The target, a gamma-glutamylcyclotransferase AIG2-like domain-containing protein from Gammaproteobacteria: MNRLFAYGTLCPDRENAHILGNIGGEWQKASVNGVVHTLDWGPDQGLPALVLDENAPKVSGLVFSTDKLAEHWPMLDEFEGFQYQRVKVMVEFETGEMIESWTYQMNPHAKPMQLESERT

The starting design, a 64-residue minibinder: QPAEPREVELTFRGKPITVTAEPEPSELVPEEMRPYAITFVLDGKLYAAFKSKLDGSYAVYALQ

Computed backbone of the complex, before any changes:
């Protein structure tokens, strides 16, 4: 499957647009059911993290498509880090067409590190 | 022969430093996070560092 639904910093004109831009592909407007949270802990604190929920309203984003994605998933997984998890989701295009895509959701298994405050 | 330690440059307390990463991340790092961690000792204390996807800098946490 050569599709990735993006909703945050990977999108065009966002902070990490160069990651997918260096691969090259096509973008198409789409939506998924879920809620976008802002991470409040960890190395990616402050960044958006999707929680998928079939009963939630639509979240707007973009689907990136290229036949080259298969060779880049290891790099993308490493880039997204432990606070995100790559999962399958049904995306809805503006036409109403539904198709399966990958996306990076909030990793439900990531746990806040217990930190000792003796950093000095 | 054990693998050679690798050096990593990061910012610690606002200053650039070079640390020696342990060959394997410490078991004190939660299992799900270990593949993304480096761990190092500085002044007798153990730390973990994780790369932020916002700018590629390391977020550093004291272990215990």
């Amino acid at each position: 499957m050569n599709r990735l639904f993006a909703y945050g910093t990977l999108c065009p004109d966002r902070e990490n647009a160069h990651i997918l831009g260096n691969i090259g592909g096509e973008w198409q407007k789409a939506s998924v059911n879920g809620v976008v949270h802002t991470l409040d802990w960890g190395p990616d604190q402050g960044l958006p993290a999707l929680v998928l929920d079939e009963n939630a309203p639509k979240v707007s984003g973009l689907v990136f498509s290229t036949d080259k994605l298969a060779e880049h998933w290891p790099m993308l997984d490493e880039f997204e880090g432990f606070q995100y998890q790559r999962v399958k989701v049904m995306v809805e295009f503006e036409t109403g067409e539904m198709i399966e895509s990958w996306t990076y959701q909030m990793n439900p298994h990531a746990k806040p590190m217990q930190l000792e405050s003796e950093r000095t | 022969q054990p693998a050679e330690p690798r050096e990593v440059e990061l910012t610690f307390r606002g200053k650039p430093i070079t640390v020696t990463a342990e060959p394997e991340p410490s078991e004190l790092v939660p299992e799900e996070m270990r593949p993304y961690a480096i761990t190092f000792v500085l002044d007798g204390k153990l730390y973990a560092a994780f790369k932020s996807k916002l700018d590629g800098s390391y977020a550093v946490y004291a272990l215990q």

The site is mostly loops. Target P43 and F82 offer nonpolar surface to binder F50, with binder M33 and Y36 also resting on F82. Binder K53 sits among the target's acidic D44 and E80 and hydrophobic L47, F79 and Y84. The target's C-terminal stretch, H109 to T120, completes the site.

All structures and binding effects here are computed, not measured. Each candidate changes binder positions in the best design so far, called the incumbent.

## Candidate 1

After P to W at position 30, E to N at 32 and M to I at 33, predicted affinity is far lower. In the incumbent, these loop residues touch target M113, H109 and F82, respectively. The candidate has no reliable modelled pose, so the loss cannot be traced to any one change.

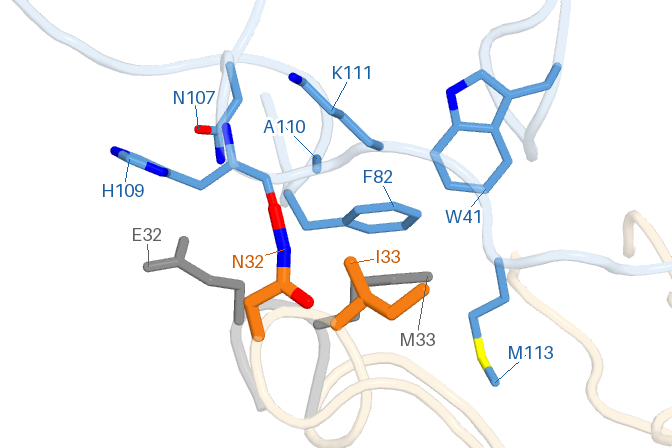
M to I at 33 and E to N at 32 near target F82 and H109, with old side chains gray, new ones orange and target residues blue. Throughout, dashed lines are the polar contacts of just the one model drawn; the text follows the consensus of the predictions, so the two can differ.

## Candidate 2

For the binder carrying R to W at position 13, P to K at 30 and K to R at 45, predicted association is about on par with the incumbent, which stays. Position 13 still only grazes target T120. Binder R45 gains a salt bridge to target E116, while packing against target M113 and H109 disappears. These effects may cancel.

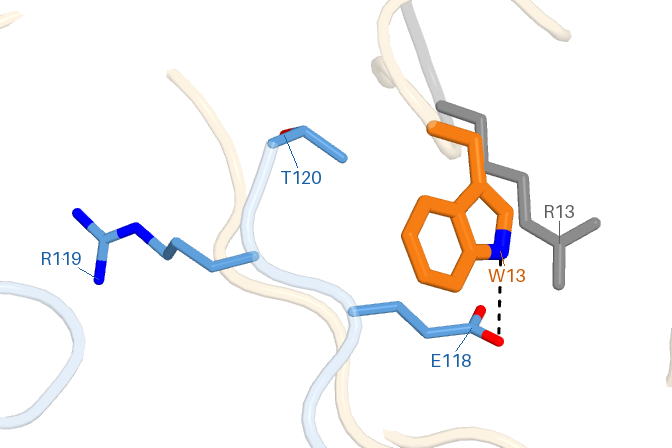
R to W at 13, with target E118, R119 and T120.

## Candidate 3

Following K to E at position 53 and Q to N at 64, this binder is predicted to bind far more weakly. Binder Q64 has no lasting contact, but K53 forms a salt bridge with target E80. A carboxylate beside target D44 and E80 is plausibly repelled, though there is no dependable pose to confirm it.

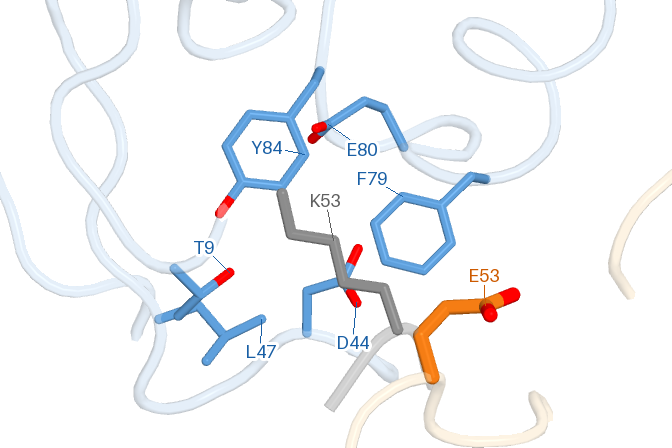
K to E at 53, with target D44, F79 and E80.

## Candidate 4

Following R to Q at position 13, K to W at 53 and Y to S at 61, this binder is expected to bind much less tightly. Tryptophan may be too bulky for the lysine's niche, and serine too short to replace binder Y61 against target L115. Both are guesses, since the binder cannot be placed with confidence.

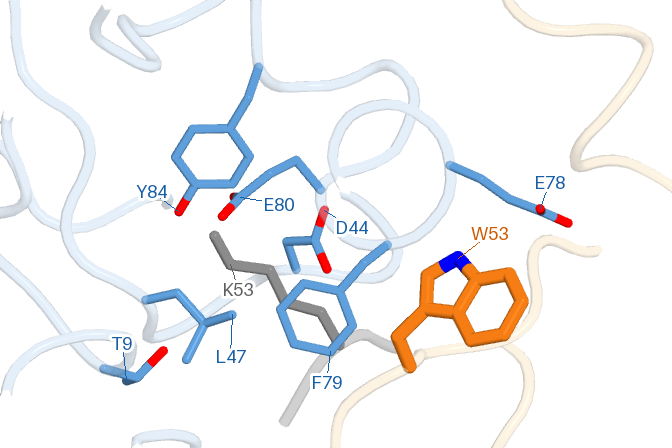
K to W at 53, with target D44, L47 and F79.

## Candidate 5

Relative to the incumbent, M to V at position 33, K to A at 53 and A to T at 59 seem, in the prediction, to strongly disfavor complex formation. Shorter side chains could give up packing on target F82 and around target L47, while threonine could crowd target P43. No trustworthy pose separates these possibilities.

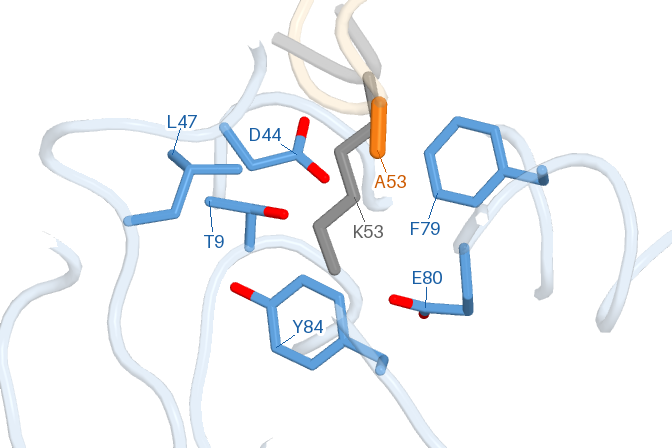
K to A at 53, with target L47, E80 and Y84.

## Candidate 6

For the variant with M to L at position 33, Y to H at 36 and Y to L at 61, predicted binding deteriorates sharply. In the incumbent, M33 and Y36 cover target F82, and Y61 meets target L115. Reshaping them together may loosen the nonpolar fit, but the new arrangement is uncertain.

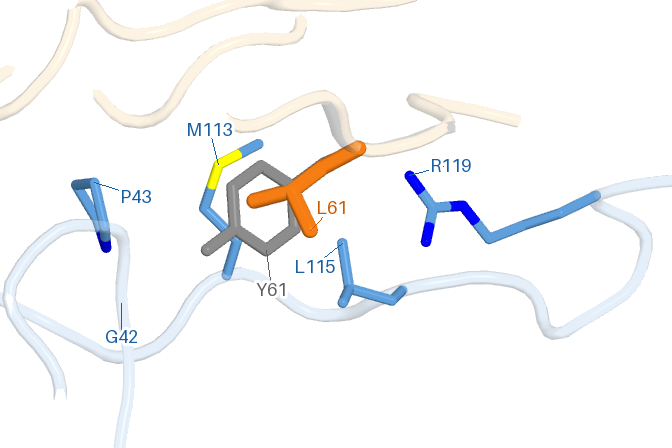
Y to L at 61, laid onto the incumbent's pose, with target P43, L115 and R119.

## Candidate 7

After E to H at position 32 and F to M at 50, computed affinity is lower. Binder H32 gives up packing on target H109 and only brushes F82, A110 and K111. Binder M50 still meets target P43 and F82, but a flexible chain may fit those rings less well than phenylalanine does. Either change could be responsible.

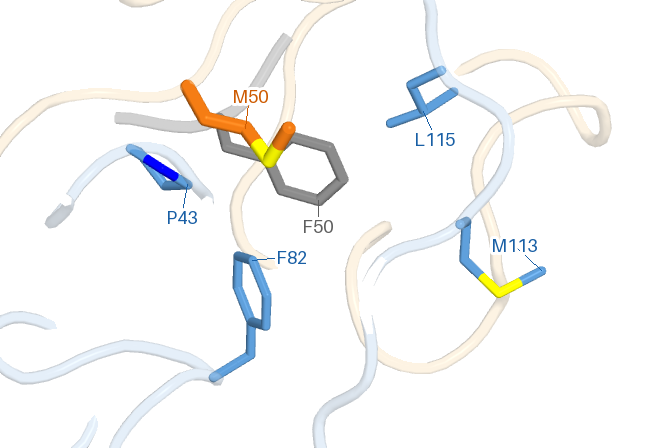
F to M at 50, with target P43 and F82.

## Candidate 8

With A to E at position 48 and F to Y at 50, modelled association is disfavored relative to the incumbent. Binder Y50 keeps target P43 and F82 and adds M113, which binder E48 skims. The binder shifts, gaining contacts with target E116 and losing H109. The contacts do not explain the decline; placing polar groups against nonpolar surface may carry a cost.

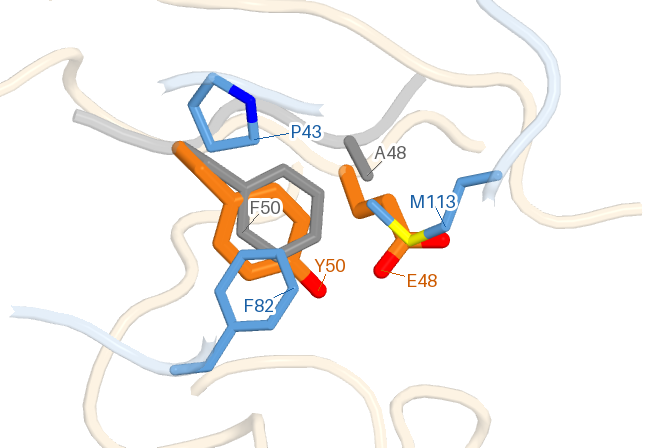
F to Y at 50 and A to E at 48, with target P43, F82 and M113.

## Candidate 9

Following K to I at position 53 and Q to K at 64, this binder is predicted to bind more weakly. Position 64 remains out of steady contact. Binder I53 keeps much of the lysine's packing but loses the salt bridge to target E80, the backbone hydrogen bond to N16 and contact with Y84. New contacts at target E118 and R119 apparently do not compensate.

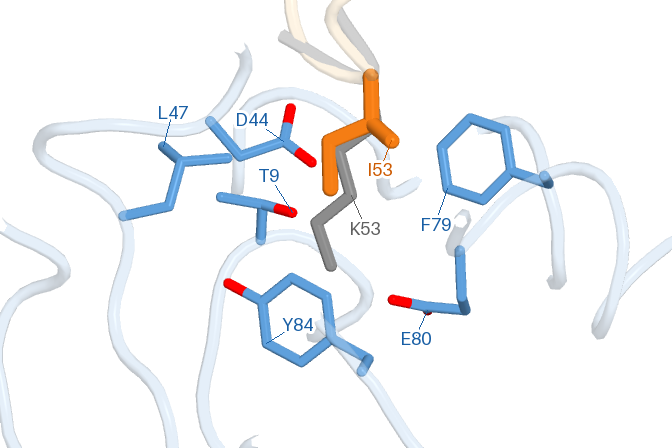
K to I at 53, with target D44, E80 and Y84.

## Candidate 10

Following Y to N at position 36 and V to L at 60, this binder is expected to bind less tightly. Binder N36 still touches target G81 and F82 and adds a hydrogen bond to the F82 backbone, while binder L60 reaches target T120. Binder L54 loses target E15. The cause is unclear, though a broad aromatic face may be worth more here than a hydrogen bond.

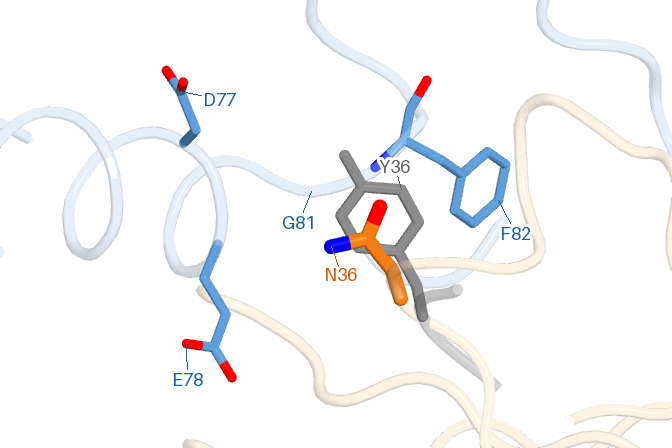
Y to N at 36, with target G81 and F82.

## Candidate 11

Y to F at position 36 and Q to G at 64 seem to leave predicted complex formation largely unaffected, and the incumbent stays. Binder F36 lies against target E78, G81 and F82, while position 64 remains free. Elsewhere, contacts appear at target E118 and vanish at E15. The tyrosine hydroxyl looks dispensable as long as the ring remains.

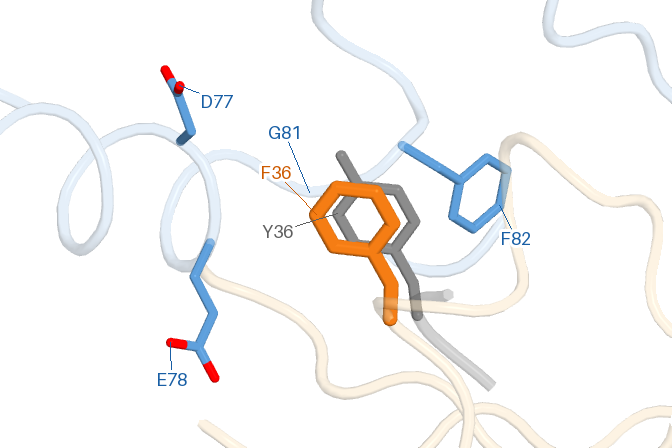
Y to F at 36, with target E78, G81 and F82.

## Candidate 12

For the variant with S to W at position 52, K to I at 53 and A to Y at 62, computed binding deteriorates greatly. In the incumbent, S52 hydrogen-bonds to the backbone of target P43, and A62 lightly touches target Q114 and R119. No credible pose emerges. Candidate 9 also carries I53 and suffers less, which suggests that one or both large rings add to the damage.

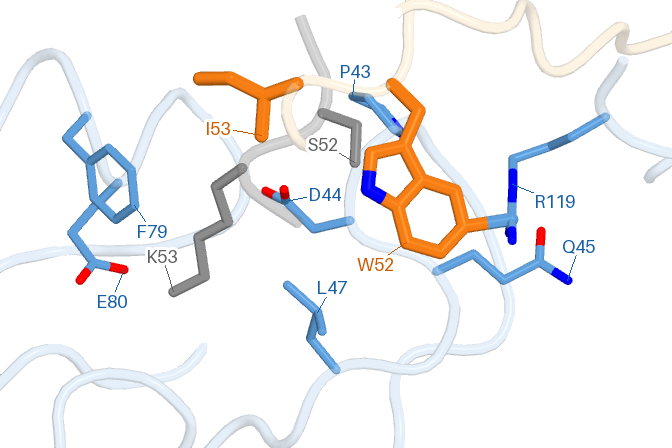
K to I at 53 and S to W at 52, with target P43, D44 and L47.

## Candidate 13

After E to D at position 22, M to R at 33 and D to N at 55, predicted affinity is higher, and this becomes the incumbent. Binder R33 keeps the methionine's contact with target F82 and adds packing on W41 and M113, a hydrogen bond to the K111 backbone and a salt bridge with E116. Arginine suits such mixed surfaces, with a hydrocarbon stem for packing and a charged tip for polar partners. It is the likeliest contributor, since binder D22 and N55 make no steady contact, but it is not tested alone.

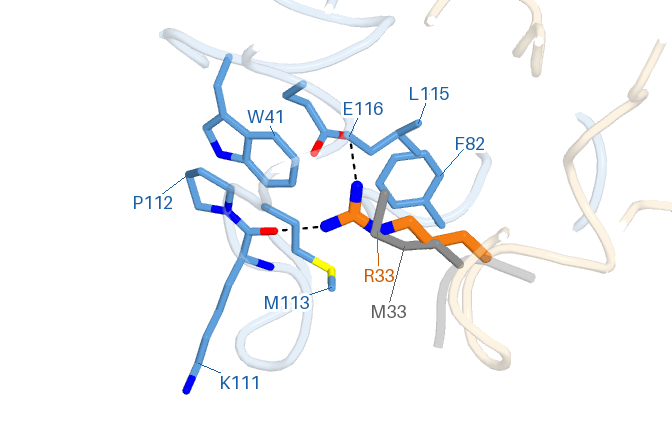
M to R at 33, with target W41, F82, K111, M113 and E116.

## Candidate 14

For the binder carrying F to L at position 12, R to S at 13 and F to K at 50, predicted association is strongly disfavored relative to the new incumbent. Binder F12 and R13 merely graze target T120, whereas F50 rests on target P43 and F82. Burying a charge there is the natural suspect, although the pose is too uncertain to tell.

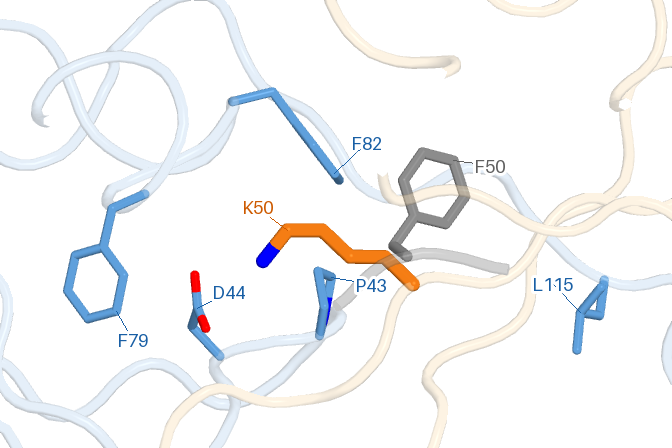
F to K at 50, with target P43, F79 and F82.

## Candidate 15

Following P to L at position 2, E to Y at 32 and L to R at 46, this binder is predicted to bind more strongly, and all the changes carry forward. Where binder E32 hardly reaches target F82, Y32 packs against F82 and A110 and hydrogen-bonds to the K111 backbone. Binder K53 also gains a salt bridge to target D44. Positions 2 and 46 make no lasting contact, so the added ring probably explains the gain.

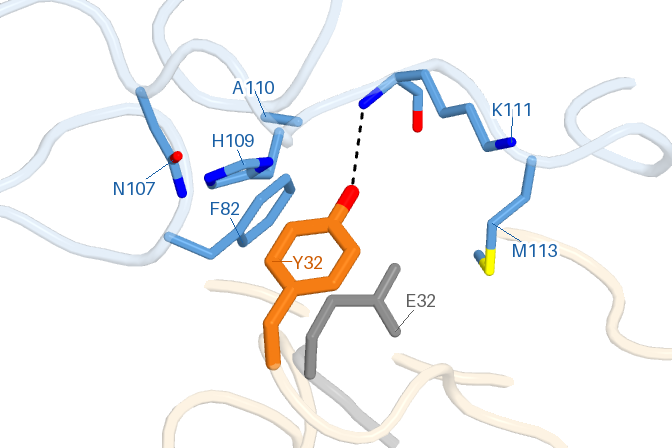
E to Y at 32, with target F82, A110 and K111.

## Candidate 16

Following Y to W at position 36 and K to L at 53, this binder is expected to bind more tightly, and it becomes the incumbent. Binder W36 keeps the packing on target E78, G81 and F82 and adds a hydrogen bond to the E78 backbone, presumably through its indole NH. Binder L53 surrenders the lysine's salt bridges and hydrogen bonds and rests on target E78 and F79. Nearby, binder S52 switches its hydrogen bond from target P43 to D44, and binder F50 reaches target M113.

A positive charge at 53 is therefore not essential in this setting. Leucine may help, or tryptophan may more than cover its cost.

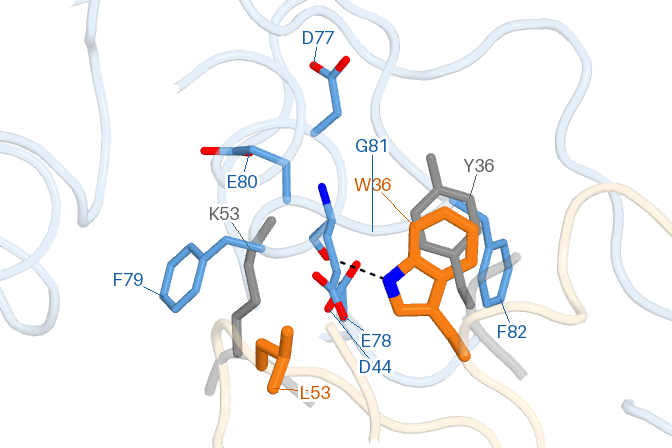
K to L at 53 and Y to W at 36, with target E78, F79, G81 and F82.

## The best design

Candidate 16 is the best overall: QLAEPREVELTFRGKPITVTADPEPSELVPEYRRPWAITFVLDGKRYAAFKSLLNGSYAVYALQ

It carries D22, R33 and N55 from candidate 13, L2, Y32 and R46 from candidate 15, and its own W36 and L53. Its predicted binding is far better than the starting design's, and its interface is modelled with confidence.

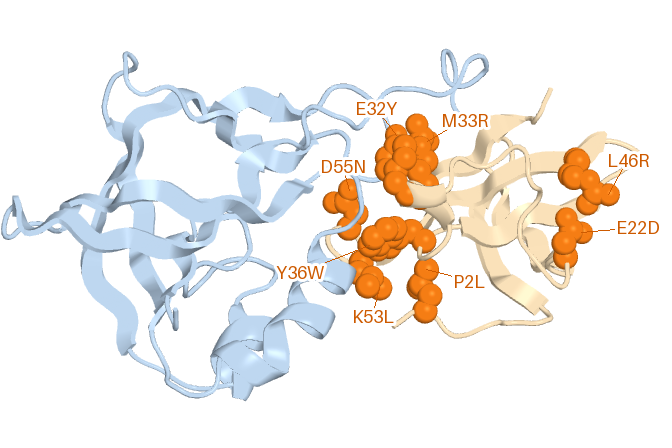
The final complex, with the target pale blue, the binder pale orange and side chains that differ from the start as orange spheres.

## What this target wants

The predictions favor surrounding target F82 with large side chains, several of which also hydrogen-bond to the target's backbone. On the binder, that means tyrosine at 32, arginine at 33 reaching target E116, an aromatic ring at 36 (tryptophan in the best design) and phenylalanine at 50 against target P43.

Beside this cluster, they favor a small polar residue at binder position 52, and either lysine at 53 or leucine paired with W36. In the final model, binder L54 covers target L47, F79, E80 and Y84, while the binder strand from Y58 to Y61 holds the target's tail through packing and backbone hydrogen bonds at R119 and T120.

The cautions all come from combined changes. The predictions disfavor replacing F50 with methionine, tyrosine or lysine, shrinking the side chain at 33 or 36, adding bulk at 52, and placing glutamate, tryptophan, alanine or isoleucine at 53.